# Binder variants against a Desulfovibrionales NUDIX hydrolase

The target was a NUDIX hydrolase from Desulfovibrionales.

Target sequence: MTTTAGPIRHDRYRFCPACGAPLELQRLRPDEPPRLVCSKCSGVVYLDPKVVTCVILEIDDKILLMRRKRLDDTHKWLLPGGYVDEGEPVELAAIREIREEVNLDITLDGLVGVFSYAGWPPVIIVYSAHLDKAEPSAGEETEDLDLFSHDQIPWDKLAFPSTRDALLAYVQGRTCQPMPLSVSTLTHNP

Starting binder sequence: GMTEEEIQAEIEASLAMFNAMLDEIGKLLEEARKNKTEETVAAVANASNEFFFDFQDFFDAFLKHFTDEQKERVYDLSDRSNDSILELRDIIQ

Predicted structure:
């Protein structure tokens, strides 16, 4: 008995999005990595990284962390955030995710960092934000919310490497500077 | 449909497989640490990437069926995978 014989599907990217035929790995050039190539139409499928954005939100000097409803009483804490939609500015995605997951409206303070790791498909863009007083509430997919002072962050219960690295950078003051106004003007007036 | 017994057998087989994959990643990490090349680093990265996607599929498929004991093993696998990613980062630097 193998793990592939049951209902578990371990496949990714098996079929051409254009025509539905099987994809096969082929080395199209000897100096390049193999590519997924459609067995029928010969189309090449280039895989994009997943772009995720998260927010370190401080409320009254405590950091908001959440758990998702993936397990009953989930074990691991993570930053609120999620996937950036195609065509969506990443800053707007961060603000949207906070509204969806914790029911708050925020303005971003700045960029904490961009986190990616060999062998780990997501690219994670982390912003910081703050509110003096707020009452966060769990959105539909949020199991639990809590506020942690910097010395009470549950380091051994964080869900992802990016969560740990972003929180370390933030509490150690190693975050990015606020984006200058001229950069914002440039992105709106190409 | 799978019976609960079939589901539990599949969970146990999958946990054993993920442990073996992490053991292999550990061996690849040792080789990359001893002999850092594009090839040794890529071997770790490729194995880690495969683990990541297969583990997510497994987690999503069996989320509602884990016993409390199995949940702790699932979290341990996740922690070990995260540690492997951080170790590879350190090797590359």
């Amino acid at each position: 008995m193998t793990t592939t014989a049951g209902p578990i599907r371990h496949d990714r990217y098996r079929f051409c999005p254009a025509c539905g035929a099987p994809l096969e790995l082929q080395r199209l050039r000897p100096d390049e990595p193999p590519r997924l190539v459609c067995s029928k139409c010969s189309g090449v499928v280039y895989l994009d990284p997943k772009v995720v954005t998260c927010v370190i939100l401080e409320i009254d000097d405590k950091i908001l962390l959440m758990r998702r409803k993936r397990l009953d009483d989930t074990h691991k804490w993570l930053l609120p955030g999620g996937y950036v939609d195609e065509g969506e500015p990443v800053e707007l995605a961060a603000i949207r995710e906070i509204r969806e997951e914790v029911n708050l409206d925020i303005t971003l303070d700045g960029l904490v960092g961009v986190f990616s790791y060999a062998g780990w498909p997501p690219v994670i863009i982390v912003y910081s934000a703050h509110l003096d007083k707020a009452e966060p509430s769990a959105g539909e997919e949020t199991e639990d919310l809590d506020l942690f002072s910097h010395d009470q962050i549950p380091w051994d219960k964080l869900a992802f490497p990016s969560t740990r690295d972003a929180l370390l950078a933030y509490v150690q003051g190693r975050t990015c500077q606020p984006m200058p106004l001229s950069v914002s003007t440039l992105t709106h007036n190409p | 449909g799978m019976t609960e017994e079939e589901i539990q057998a599949e969970i146990e087989a999958s946990l054993a497989m993920f442990n073996a994959m992490l053991d292999e990643i550990g061996k690849l990490l040792e080789e990359a640490r001893k002999n850092k090349t594009e090839e040794t680093v890529a071997a770790v990265a490729n194995a880690s990437n495969e683990f990541f996607f297969d583990f997510q599929d497994f987690f999503d498929a069996f989320l509602k069926h884990f016993t409390d004991e199995q949940k702790e093993r699932v979290y341990d696998l996740s922690d070990r995978s995260n540690d492997s990613i951080l170790e590879l980062r350190d090797i590359i630097q």

All structures and outcomes here were predicted rather than measured, and real binding may differ.

## Helices 2 and 3 along the target's loops

The first candidate changed binder asparagine 49 to proline and arginine 89 to glutamine, and predicted affinity fell. Asn49, in helix 2, had shared a backbone hydrogen bond with target Gly119, while Arg89, in helix 3, had formed a salt bridge with target Asp165. The variant could not be placed reliably. Proline may have distorted the helix, and glutamine lacks the charge, so either could have been responsible.

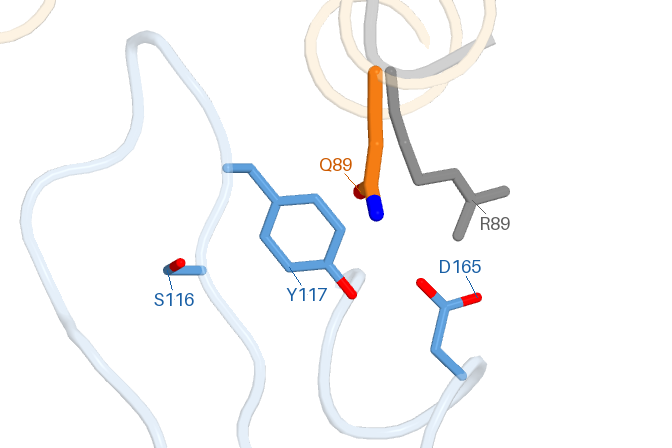
Arginine 89 (gray) to glutamine (orange), overlaid on the parent's pose, with target Ser116, Tyr117 and Asp165 in blue. Dashes in these pictures mark polar contacts in a single prediction; the text counts only contacts that most of the models share.

Changing glutamate 10 to lysine and aspartate 60 to threonine gave a large predicted loss. Binder Glu10, in helix 1, had no consistent partner on the target, whereas Asp60, in helix 2, had paired with target Arg70. Losing that salt bridge seemed the likelier cause, although no dependable complex emerged.

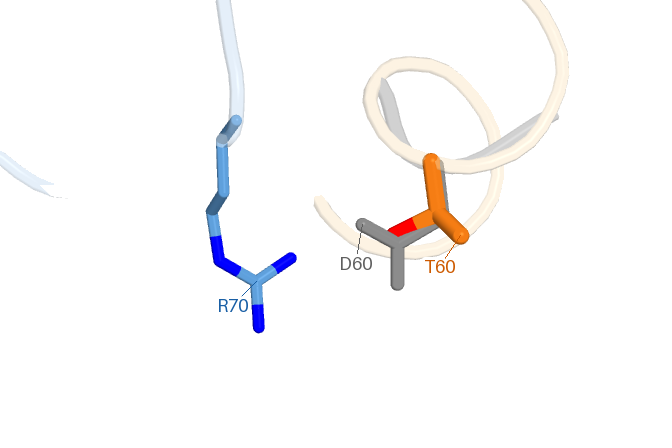
Aspartate 60 to threonine, overlaid on the parent's pose beside target Arg70.

Asparagine 49 to leucine, alone, was predicted to be very damaging. The binder's position became uncertain. Leucine could in principle keep the backbone bond to target Gly119, so the trouble may have been the fit of its side chain against that loop.

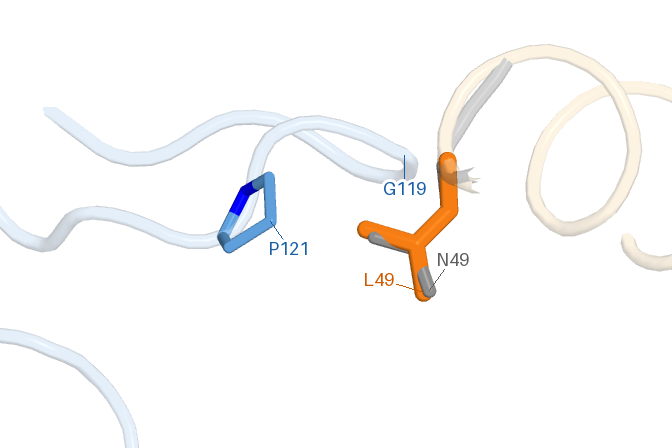
Asparagine 49 to leucine, superposed on the parent's pose near target Gly119 and Pro121.

With methionine 2 to phenylalanine and phenylalanine 52 to leucine, the modelled interface deteriorated sharply. Binder Met2 had made no lasting target contact, but Phe52 had rested against target Trp120, Pro121 and Pro122. Aromatic rings pack well on prolines, and leucine probably covered them poorly, though there was no trustworthy arrangement to inspect.

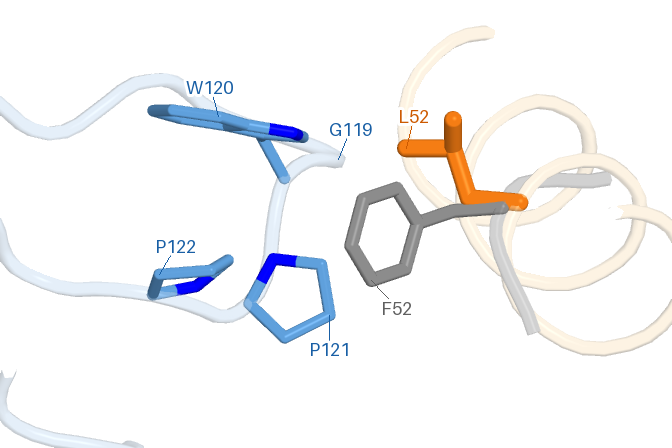
Phenylalanine 52 to leucine, overlaid on the parent's pose with target Gly119, Trp120, Pro121 and Pro122.

Predicted affinity dropped steeply with aspartate 54 to glutamate and aspartate 60 to serine. The docking was unresolved. Binder Asp54 had not consistently touched the target, so suspicion again fell on removing the charge opposite target Arg70, though position 60 was never edited alone.

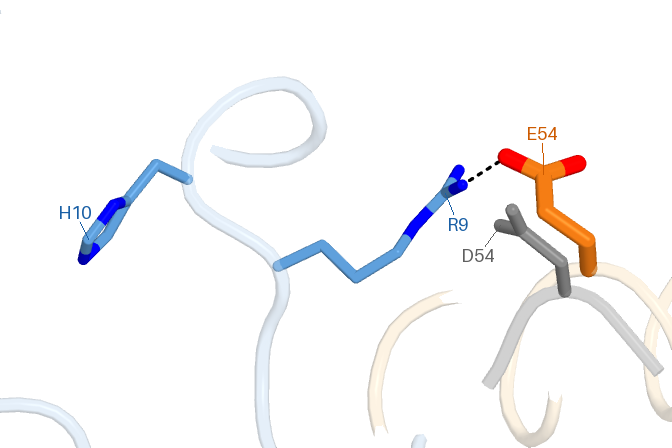
Aspartate 54 to glutamate, with target Arg9 and His10.

Phenylalanine 52 to aspartate with arginine 89 to glutamate was predicted to be very harmful. No convincing binding mode remained. In the parent's geometry, one edit would press a carboxylate against target Trp120 and its neighboring prolines, and the other would turn attraction to target Asp165 into repulsion.

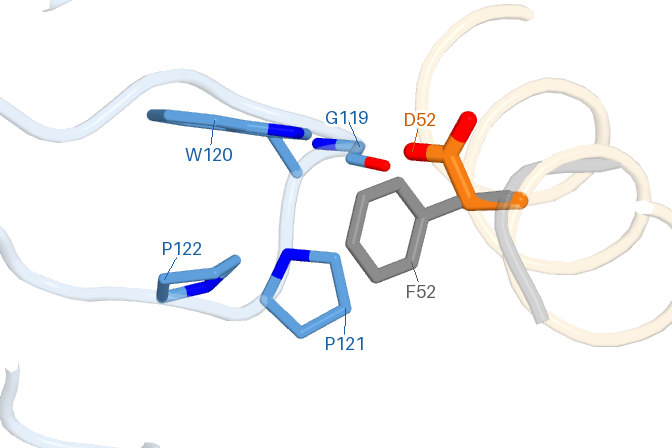
Phenylalanine 52 to aspartate, superposed on the parent's pose with target Gly119, Trp120, Pro121 and Pro122.

## The face of helix 2, from target Leu71 to Pro121

Phenylalanine 59 to isoleucine brought a predicted gain, and this candidate became the parent sequence. The ring had lain against target Arg70 and Leu71, whereas isoleucine met Asp72 as the binder shifted. Binder Phe66 and Val74 now reached target Leu71, while Asn49 lost its packing against target Gly119 but kept the backbone bond. The smaller side chain may have let the binder settle around the Leu71 loop.

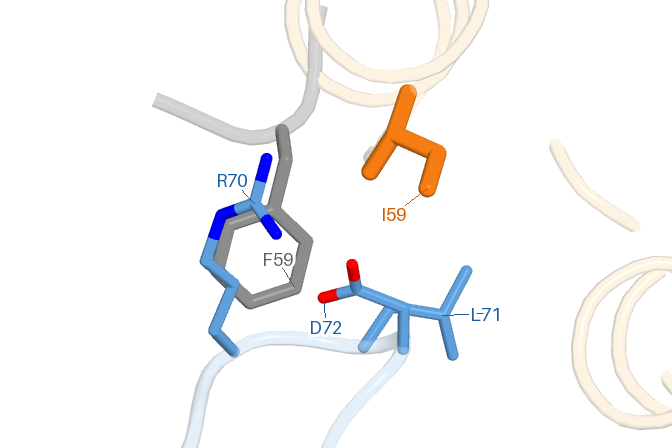
Phenylalanine 59 to isoleucine, with target Arg70, Leu71 and Asp72.

With asparagine 49 to valine and phenylalanine 53 to tyrosine, the modelled interface improved, and both edits were carried forward. Val49 kept the backbone bond to target Gly119 and added packing against Gly119 and Pro121. Tyr53 still touched target Arg12 and Pro121 but exchanged Arg9 for Lys50. Compact valine may have fitted where the longer leucine had not, and a hydroxyl may have suited the basic surroundings of position 53. Neither edit was isolated, and the parent had changed since leucine was tried.

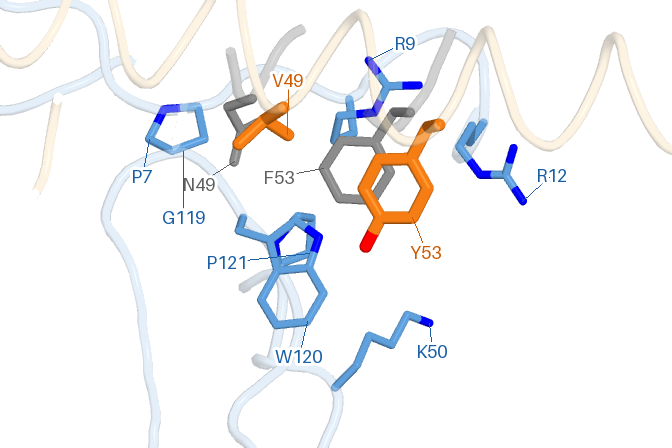
Asparagine 49 to valine and phenylalanine 53 to tyrosine, with target residues including Arg9, Arg12, Lys50, Gly119 and Pro121.

Combining phenylalanine 52 to leucine with isoleucine 59 to phenylalanine produced a large predicted loss. The binder had no well-defined placement. Ile59 had only grazed target residues 70 to 72, but restoring the ring reversed an earlier gain. Leucine also removed the aromatic cover from target Trp120, Pro121 and Pro122, so both edits may have contributed.

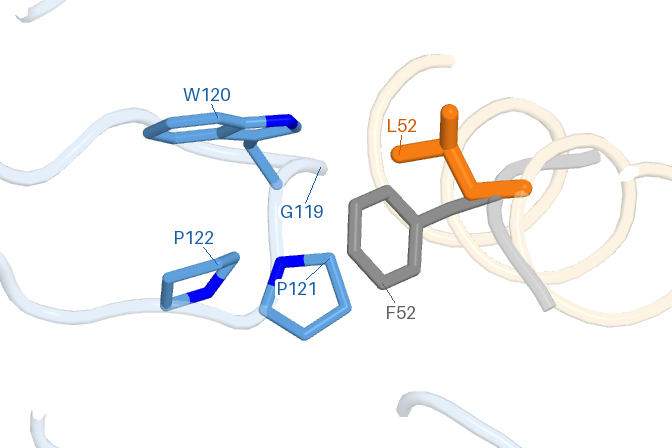
Phenylalanine 52 to leucine, laid over the parent's pose beside target Gly119, Trp120, Pro121 and Pro122.

Tyrosine 53 to asparagine with leucine 88 to phenylalanine was predicted to be severely damaging. Asn53 hydrogen-bonded to and packed against target Tyr13, giving up Arg12, Lys50 and Pro121. The binder moved, and its Asp60 parted from target Arg70. Phe88, in helix 3, touched target Ala118 as leucine had, which pointed toward the missing ring at 53 without clearing the added bulk at 88.

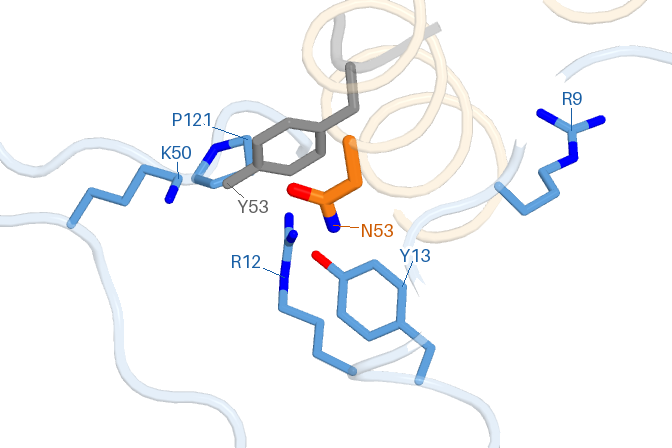
Tyrosine 53 to asparagine, with target Arg9, Arg12, Tyr13, Lys50 and Pro121.

## The ends and charged flank of helix 2

Glutamate 39 to lysine was predicted to be harmless, but offered no advantage and was not kept. Neither side chain, near the start of helix 2, engaged the target steadily. The binder shifted and its Tyr53 lost contact with target Arg12, apparently at little cost.

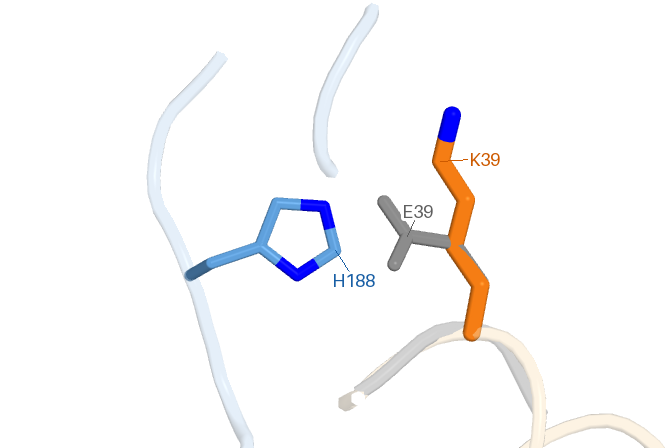
Glutamate 39 to lysine, with the parent binder laid onto the new pose and target His188 drawn.

Leucine 63 to isoleucine was predicted to be tolerated, and the parent sequence stayed as it was. Both isomers leaned on target Leu71, suggesting that either branching pattern served, although binder Val74 slipped away from that residue.

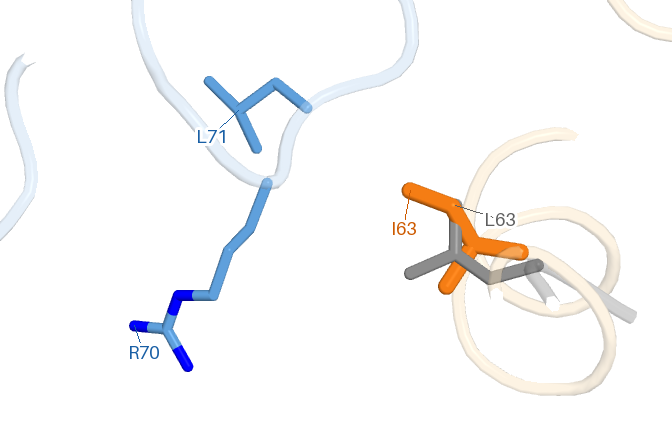
Leucine 63 to isoleucine, with target Arg70 and Leu71.

On changing aspartate 57 to histidine, predicted affinity fell sharply. Binder Asp57 had formed a salt bridge with target Arg12, and the variant could not be positioned with any certainty. Histidine cannot supply that negative charge, so this single edit argued that the ion pair mattered.

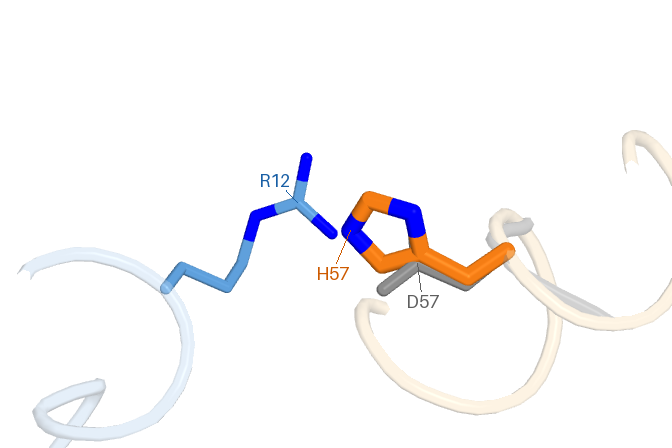
Aspartate 57 to histidine, overlaid on the parent's pose beside target Arg12.

## Around the backbone of target Leu71

Leucine 63 to glutamine with phenylalanine 66 to valine was predicted to be advantageous, and both entered the parent sequence. Gln63 preserved the packing against target Leu71 and added a hydrogen bond to its backbone, while Val66, in the loop after helix 2, still touched that leucine. Binder Phe55 and Val74 gained contact with target Asp72, and Ile59 with target Arg70, though binder Asn82 lost its bond to the backbone of target Ala159. Glutamine plausibly suited an exposed loop backbone, but the smaller valine may also have made room.

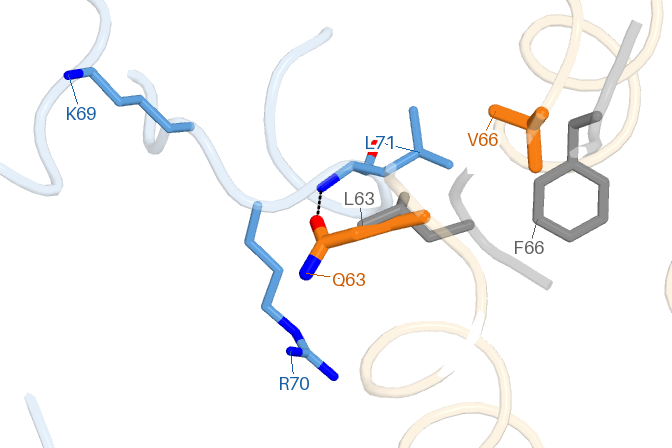
Leucine 63 to glutamine and phenylalanine 66 to valine, with target Lys69, Arg70 and Leu71.

Glutamine 63 to leucine with leucine 88 to threonine gave a predicted loss. Leu63 lay against target Arg70 and Leu71 without the hydrogen bond, and Thr88 only brushed target Ala118, where leucine had packed. The recent contacts of binder Phe55, Ile59 and Val74 disappeared. Binder Ala45 met target Ala118, and binder Tyr75 and Asn82 formed hydrogen bonds to target Thr74 and Ala159, respectively, but these evidently did not compensate. Either edit could have caused the decline.

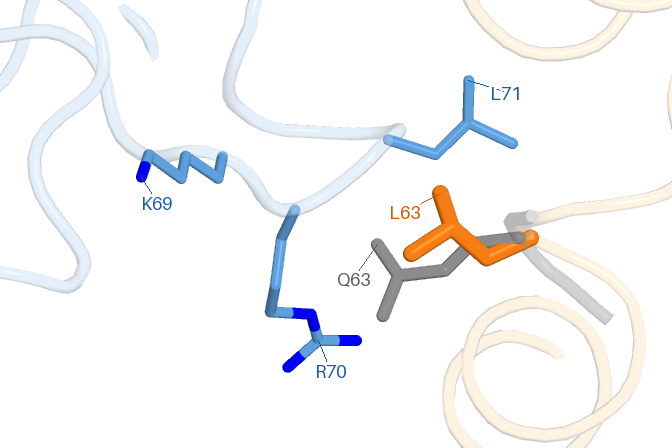
Glutamine 63 to leucine, with target Lys69, Arg70 and Leu71.

## The interface as a whole

The best design carried Val49, Tyr53, Ile59, Gln63 and Val66. It showed a large predicted gain over the start, and its interface was modelled with confidence.

Final binder sequence: GMTEEEIQAEIEASLAMFNAMLDEIGKLLEEARKNKTEETVAAVANASVEFFYDFQDFIDAFQKHVTDEQKERVYDLSDRSNDSILELRDIIQ

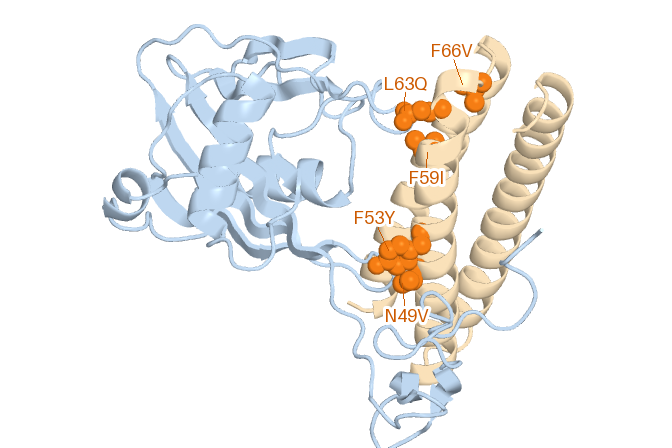
The final complex, with the target pale blue, the binder pale orange and side chains that differ from the start as orange spheres.

Along target residues 117 to 122, the predictions favored close hydrophobic cover from the binder: an aromatic ring at 52, compact valine at 49 together with tyrosine at 53, and the retained Ile85 and Leu88. Around target Leu71, they favored isoleucine over phenylalanine at binder position 59, and a hydrogen-bonding glutamine at 63 paired with valine at 66. The preferred designs also kept complementary charges, with binder Asp57, Asp60 and Arg89 facing target Arg12, Arg70 and Asp165, respectively. Binder Asp79 paired with target Lys76 but was never varied.

The clearest things to avoid in the binder, from single edits, were leucine at 49 and histidine at 57. On the weaker evidence of paired edits, the predictions also disfavored proline at 49, losing the ring at 52 or 53, replacing Leu88 with phenylalanine or threonine, and removing the acid at 60 or the base at 89.